# A nanobody against the helical face of a DUF4440 protein

The nanobody covers a largely helical surface of a bacterial DUF4440 domain-containing protein. A helix near the target's N terminus presents leucines among charged side chains, a second helix adds aspartates, and a nearby strand supplies an arginine and a tryptophan.

Target sequence: MKANYLEESLFRELEERLLQPDVRKSAKDVMDLLADEFIEFGSSGRVFDKQQIINSLQNERIEPLTQRSITEFKTLVLATGVVLVTYRVVKYISDEQPVHSLRSSIWKLTNARWKMVFHQGTLLRES

Starting nanobody sequence: EVQLVESGGRLVRTGGSLRLSCAASGRTSRIVLAGWFRQAPGKEREVVAAITWGSGATWHADFVKGRFTISRDNAKNTVYLQMNSLKPEDTAVYYCAADKNGFGSKDADYWGQGTQVTVSS

The predicted pose of the binder on its target:
């Protein structure tokens, strides 16, 4: 009930935490944010469950000059305790053209905590 | 770990004002949401107000809108609840809470020990 009145700011903050390198490297932090039934459709076409994404993030190489930003952030309450989030991520790499992707997530209130149950990333291609 | 310490609860008269403070220490960089809950005798604990740790967006329960204001001072890792126009039904133990995931109406990752607010007629 009450969580549905929290502004987009909560979900933006949760999504931004999952983009932070120190959170992505921490199996505990990622486990705390993901539901046990979590599924991700990665931009590569791979499907990841919760443990697979945690393992993938721990093996991820972190570039010191890589920055990500979220734009076009929107939320839609699908039901009590179920929120769809959509946004654009712009990834800046030194001296390269920024990489854009569209993202969607579903967050579910589980045992009084918001957990991500689904994430999909889609790389934007040239038109 | 995060530790939360409330202060400021006391006896006040109907119509009075109080400001509660909650000092956070420890690994506060992982907090996403902080807030205040209250529990009156014989009642379930209920969320009063919440604030996002980074951006400072606020939410207040309908029963306190216009009277209570949550705020934060991130330099001091402190969350406040300004309580105005107090009524006897506001009498409760007030708990500071913080969470790494955002909390619903009943529970959070970290809790303070509570501070008693008593509003007399």
């Amino acid at each position: 009930m009450k969580a549905n009145y929290l502004e987009e700011s909560l979900f933006r903050e949760l999504e931004e935490r999952l983009l932070q390198p120190d959170v992505r490297k921490s199996a505990k932090d990622v486990m705390d944010l993901l539901a046990d039934e979590f599924i991700e459709f990665g931009s590569s076409g791979r499907v990841f469950d919760k443990q697979q994404i945690i393992n993938s993030l721990q093996n991820e190489r972190i570039e010191p000059l890589t920055q990500r930003s979220i734009t076009e952030f929107k939320t839609l309450v699908l039901a009590t305790g179920v929120v769809l989030v959509t946004y654009r991520v712009v990834k800046y790499i030194s001296d390269e053209q920024p990489v854009h992707s569209l993202r969607s997530s579903i967050w579910k209130l589980t045992n009084a905590r918001w957990k991500m149950v689904f994430h999909q990333g889609t790389l934007l291609r040239e038109s | 770990e995060v530790q939360l310490v409330e202060s400021g609860g006391r006896l006040v008269r109907t119509g009075g004002s109080l400001r509660l403070s909650c000092a956070a220490s420890g690994r506060t960089s992982r907090i996403v949401l902080a807030g205040w809950f209250r529990q009156a005798p014989g009642k379930e604990r209920e969320v009063v107000a919440a604030i996002t740790w980074g951006s400072g967006a606020t939410w207040h329960a309908d029963f306190v809108k216009g009277r209570f204001t949550i705020s934060r001072d991130n330099a001091k890792n402190t969350v406040y609840l300004q309580m105005n126009s107090l009524k006897p039904e506001d009498t409760a133990v007030y708990y500071c809470a913080a969470d790494k995931n955002g909390f619903g109406s009943k529970d959070a990752d970290y809790w303070g020990q509570g501070t008693q607010v008593t509003v007399s007629s």

Residues are numbered sequentially along each chain, without an antibody numbering scheme. All structures and effects described here are computed predictions, plausible but untested by experiment.

In the starting design, CDR2 lies along the first helix at target S9 and E13. CDR1 meets target E13, L14, R17 and D29, while CDR3 reaches target D32, R113 and W114. This design is the current lead until another outperforms it, and each new design is built on and compared with the lead of the moment.

## The strand and the helix beside it

The first design changes N to Y at position 101 in CDR3. The asparagine hydrogen bonds to the backbone of target D32 and W114 and rests against R113. The predicted effect is negative. With tyrosine, the nanobody cannot be placed on the target with confidence. A small amide probably suits these backbone groups, whereas a ring holds its polar tip too far out.

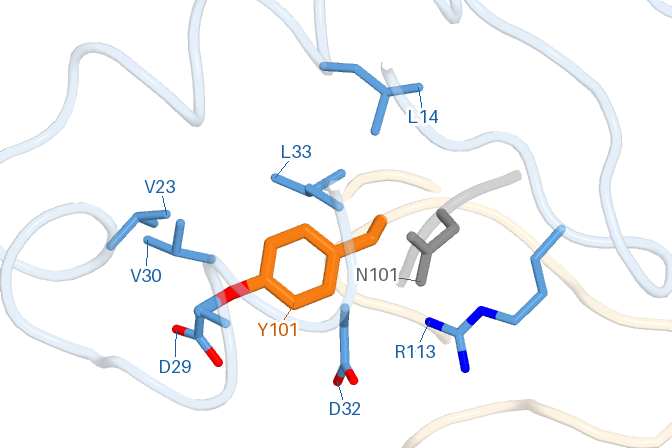
N to Y at position 101, with the old side chain in gray, the new one in orange and target residues, including D29, D32, L33 and R113, in blue. The close-ups each come from a single predicted structure, whose polar contacts are dashed; the text counts only contacts that most of the models share.

Further along CDR3, the next mutation is D to A at position 109, where the aspartate forms a salt bridge with target R113. Predicted affinity is essentially unchanged, and the mutation is not kept. Alanine only grazes the arginine. Binder N101 gains a hydrogen bond between its own backbone and that of target W114, and binder W59 loses contact with target Y5. The salt bridge appears dispensable, as charge pairs exposed to water often are.

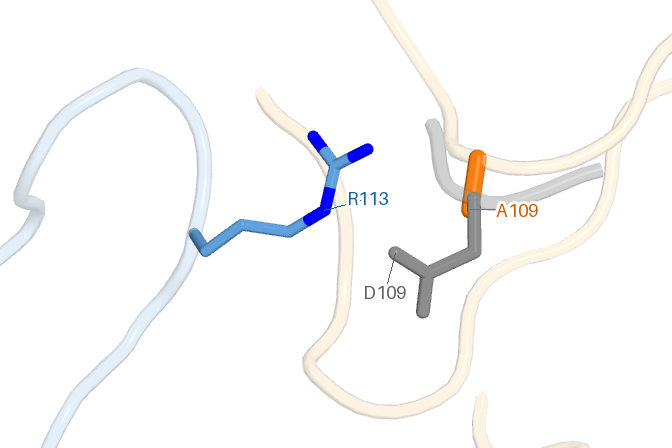
D to A at position 109, beside target R113.

In CDR1, a design changes V to F at position 32. The valine sits against target E13, L14 and R17 on the first helix. This mutation is predicted to impair binding. No reliable bound structure emerges, and one reasonable inference is that phenylalanine needs more room than the helix leaves.

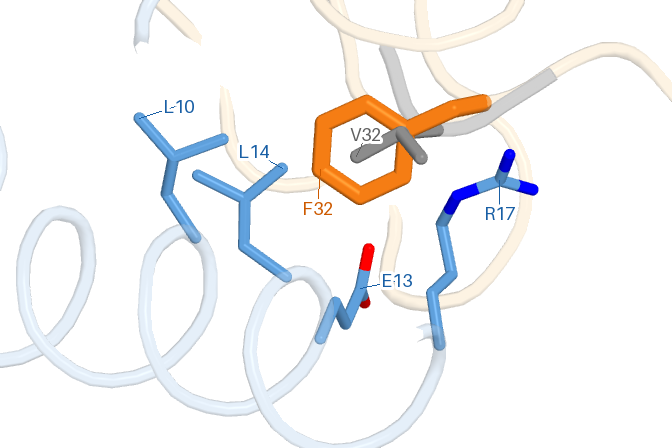
V to F at position 32, facing target L10, E13, L14 and R17.

Back in CDR3, the mutation is G to L at position 104, where the glycine makes only faint contact with target L109 and A112. Predicted affinity increases greatly, and this design becomes the current lead. The leucine itself has no consistent target partner. Binder R27, however, gains salt bridges to target D22 and D29 and a hydrogen bond to the backbone of the former. Binder D99 stops packing against target R113, and binder N101 loses its bond to target D32. Replacing a flexible glycine may reshape CDR3 and shift how the nanobody sits, but the local contacts do not explain the gain.

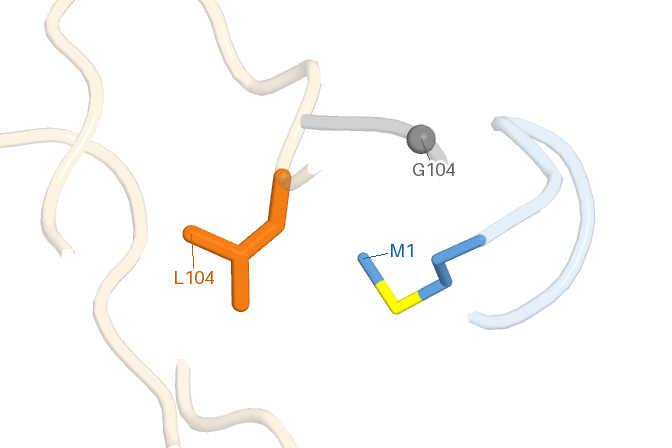
G to L at position 104 near target M1, with the old binder superimposed on the new pose.

## Around the three binding loops

With L104 carried forward, one design combines S to R at position 29 and D to P at position 109. The serine hydrogen bonds to target D22, and the aspartate pairs with target R113. Together the mutations are expected to hurt badly. The bound arrangement becomes uncertain. Arginine may be too long to replace the serine's short bond, or proline may distort the base of CDR3. The earlier alanine design suggests that losing the salt bridge is not sufficient explanation, but neither mutation can be singled out.

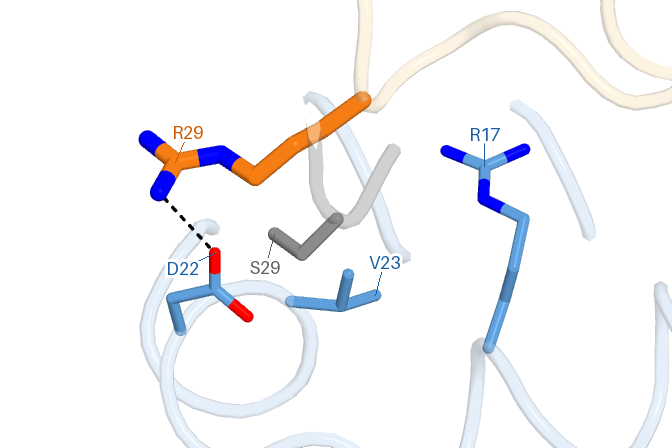
S to R at position 29, near target R17, D22 and V23.

Another CDR3 design changes G to L at position 102, where the glycine just brushes target L10. The predicted effect is strongly negative. Yet the leucine nestles against target L10, F11, L14 and W114, an apparently good hydrophobic match, so its contacts do not account for the loss. The loop may need a backbone shape that glycine allows, or the added bulk may strain the fit beside binder N101.

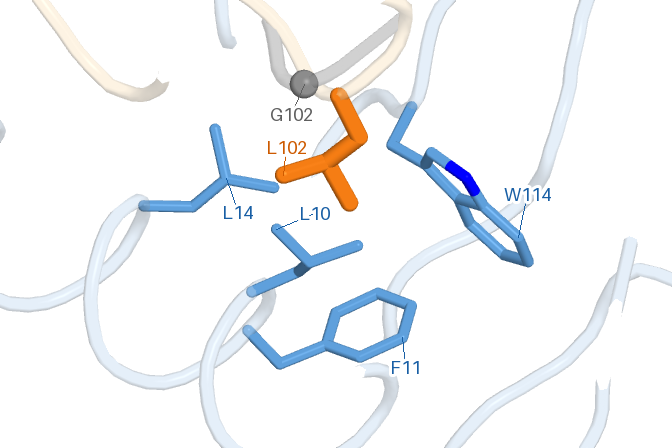
G to L at position 102, among target L10, F11, L14 and W114.

In CDR2, the mutation is W to K at position 53. The tryptophan has only marginal contact with target E13. Predicted affinity decreases sharply. Although a lysine near a glutamate looks attractive, the model finds no dependable placement for this design. The tryptophan may support the nanobody's own loops in a way that a flexible, charged chain cannot.

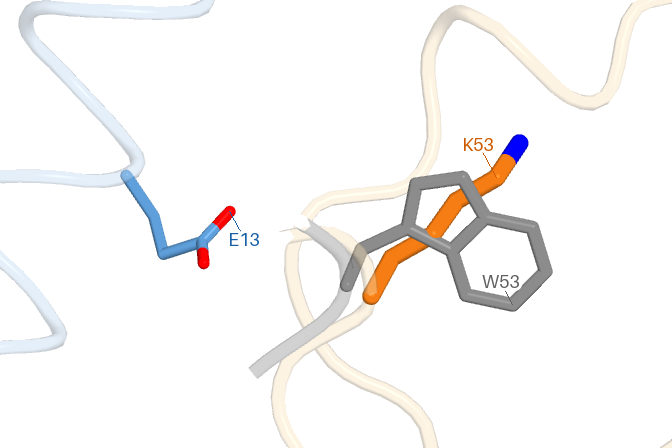
W to K at position 53, beside target E13.

The next design changes V to D at position 32, whose valine touches target E13 and L14 in the current lead. It is predicted to impair binding severely. No convincing complex forms in the model. Aspartate is close to valine in size, so the likely problem is a negative charge set against a leucine and beside a glutamate.

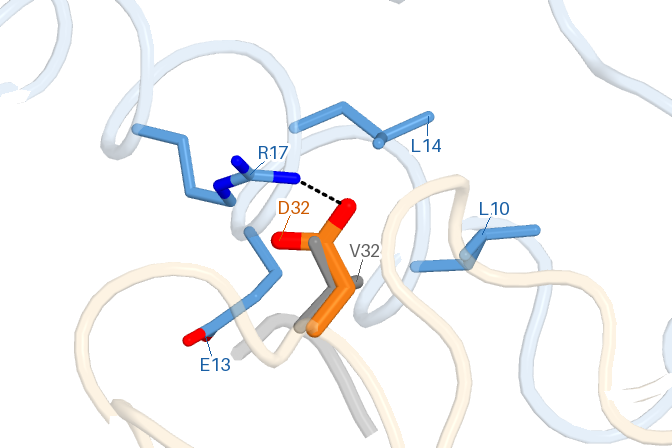
V to D at position 32, with target L10, E13, L14 and R17.

A charge reversal follows, D to R at position 107, where the CDR3 aspartate lies at the edge of contact with target R113. The predicted effect is neutral, and the current lead stays. The new arginine finds no lasting partner on the target, which suggests that charge matters little at this peripheral position.

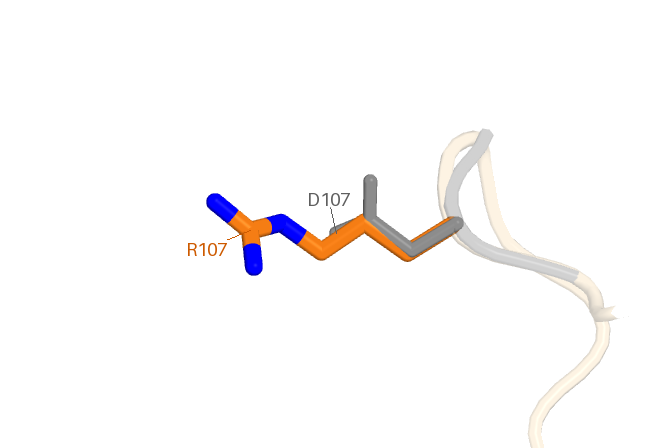
D to R at position 107, with no target residue close enough to be drawn.

## CDR2 along the first helix

One design pairs S to Y at position 55 with F to Q at position 103. The CDR2 serine hydrogen bonds to target E13 through both backbone and side chain, and the CDR3 phenylalanine lies against target L109, A112 and W114. The pair is predicted to improve binding, and both mutations enter the current lead.

Binder Y55 keeps the backbone bond, spreads over target R12, E13 and E16, and hydrogen bonds to R12 and E16. Binder Q103 retains only target A112, while binder T52 gains a hydrogen bond to target S9. Tyrosine plausibly suits this charged helix because its ring covers the carbon stems of the side chains while its hydroxyl meets their tips. Even so, the credit belongs to the pair.

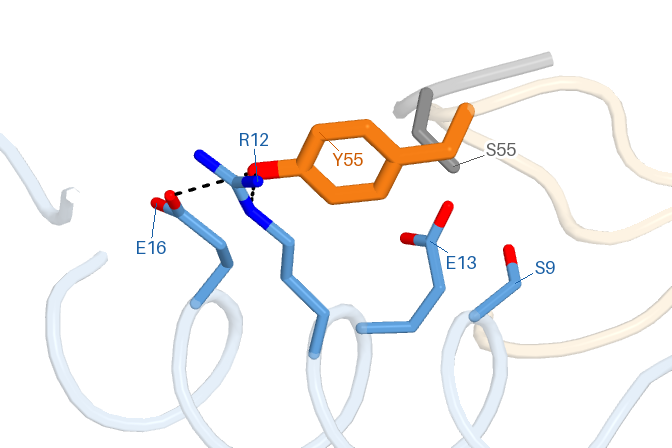
S to Y at position 55, along target S9, R12, E13 and E16.

The neighboring mutation is G to Y at position 54, where glycine offers a backbone hydrogen bond to target E13. This is expected to help, and the design becomes the current lead. Tyrosine preserves the bond and adds packing against target E13, E16 and Q20. Binder T52 and the backbone of W53 now also bond to target E13, while the hydrogen bonds from binder T52 to target S9 and from binder Y55 to target R12 disappear. Binder K100 is no longer close to the like charge of target K28. Broader coverage of the helix and more bonds around E13 probably outweigh the losses.

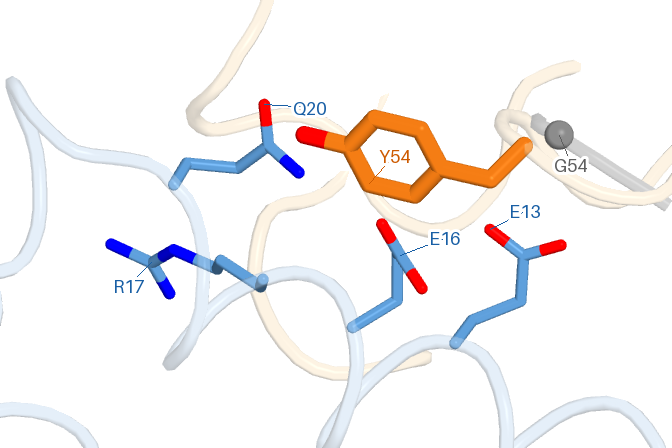
G to Y at position 54, by target E13, E16, R17 and Q20.

The following design restores two starting residues, with Y to G at position 54 and Y to S at position 55. Between them, the tyrosines cover target R12, E13, E16 and Q20. Predicted affinity decreases. Both backbone bonds to target E13 survive, but the ring packing and the hydrogen bond to E16 go, and CDR1 contacts rearrange around target R17 and Q20. Because binder Q103 and L104 remain, this comparison supports a contribution from the tyrosine pair itself.

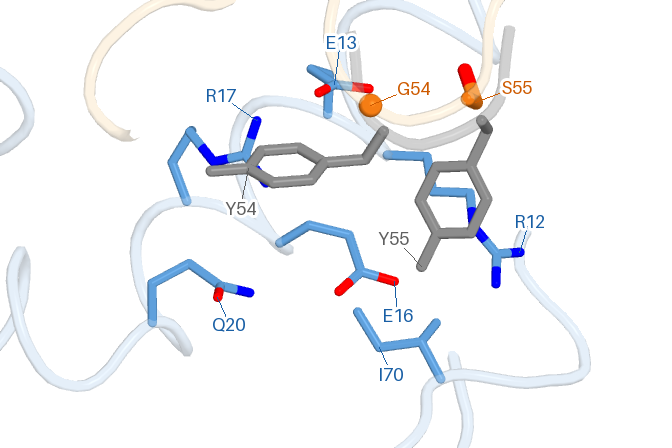
Y to G at position 54 and Y to S at position 55, with target residues including R12, E13, E16 and Q20.

## From the CDR3 base across to the helix

With both tyrosines retained, a design changes D to Y at position 109. In the current lead this aspartate scarcely reaches target R113. The mutation is expected to hurt. Tyrosine engages the arginine no more closely, while binder K100 trades packing against target R17 for a salt bridge with target D32, and binder R30 gains packing against target D29. These shifts give no clear cause. Since alanine is tolerated in the starting design, the ring's bulk may be disturbing the loop.

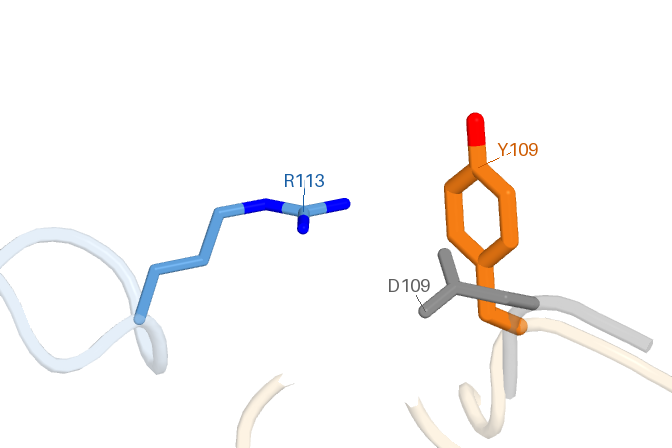
D to Y at position 109, near target R113.

In CDR1, the mutation is V to R at position 32, with the valine resting on target E13, L14 and R17. Predicted affinity decreases steeply, and the model cannot settle on a bound position. Arginine could in principle pair with target E13, but it would also bring a long, positive chain beside R17. Taken with phenylalanine and aspartate, it points to a site that accepts neither bulk nor charge.

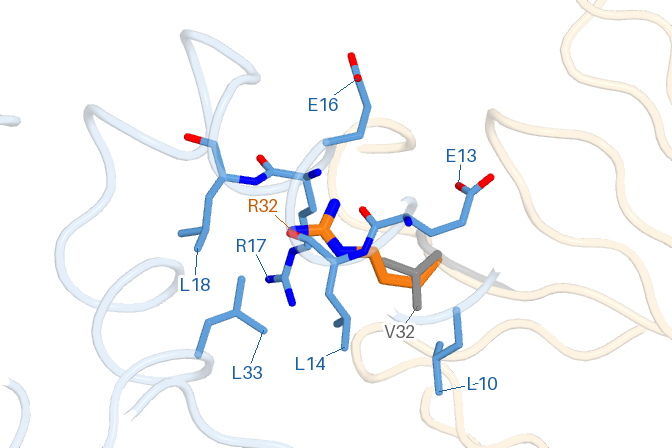
V to R at position 32, overlaid on the earlier design's pose, with target residues including E13, L14 and R17.

In CDR2, a design combines Y to V at position 54 and Y to W at position 55. The first tyrosine contacts target E13, E16 and Q20, and the second contacts R12 and hydrogen bonds to E16. The predicted effect is negative. The backbone bonds persist, but valine reaches only target E13 and tryptophan covers R12 and E13, so neither engages E16 or Q20. Binder T52 also switches its hydrogen bond from target E13 to S9. Hydrophobic surface alone seems a poor substitute for tyrosine's reach and hydroxyl, though the two mutations are not separated.

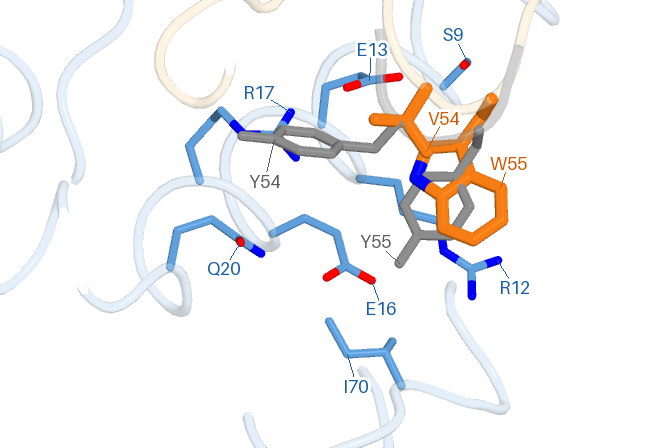
Y to V at position 54 and Y to W at position 55, with target residues including S9, R12, E13, E16 and Q20.

## The whole interface

The best design carries G to Y at position 54, S to Y at position 55, F to Q at position 103 and G to L at position 104. It is predicted to bind far better than the starting nanobody, and its interface is modelled with confidence.

Final nanobody sequence: EVQLVESGGRLVRTGGSLRLSCAASGRTSRIVLAGWFRQAPGKEREVVAAITWYYGATWHADFVKGRFTISRDNAKNTVYLQMNSLKPEDTAVYYCAADKNGQLSKDADYWGQGTQVTVSS

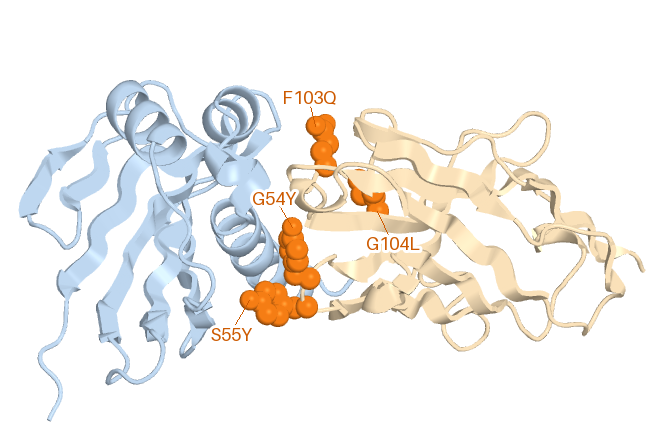
The final complex, with the target in pale blue, the binder in pale orange and the side chains that differ from the start as orange spheres.

The predictions favor a binder centered on target E13, held by hydrogen bonds from binder T52 and the backbone of positions 53 to 55. Tyrosines at 54 and 55 extend this patch to target R12, E16 and Q20. Beside it, binder position 32 is best left as a small, nonpolar valine. Binder R27, S29 and R30 supply polar partners for target D22 and D29, and the compact amide of binder N101 suits the backbone at target W114.

They also favor keeping binder W53, G102 and L104, perhaps for loop shape, while the separate value of Q103 is unknown. Binder positions 107 and 109 do not appear to need their negative charge. The changes to avoid are bulk or charge at 32, lysine at 53, tyrosine at 101 or 109, leucine at 102, and arginine at 29 combined with proline at 109.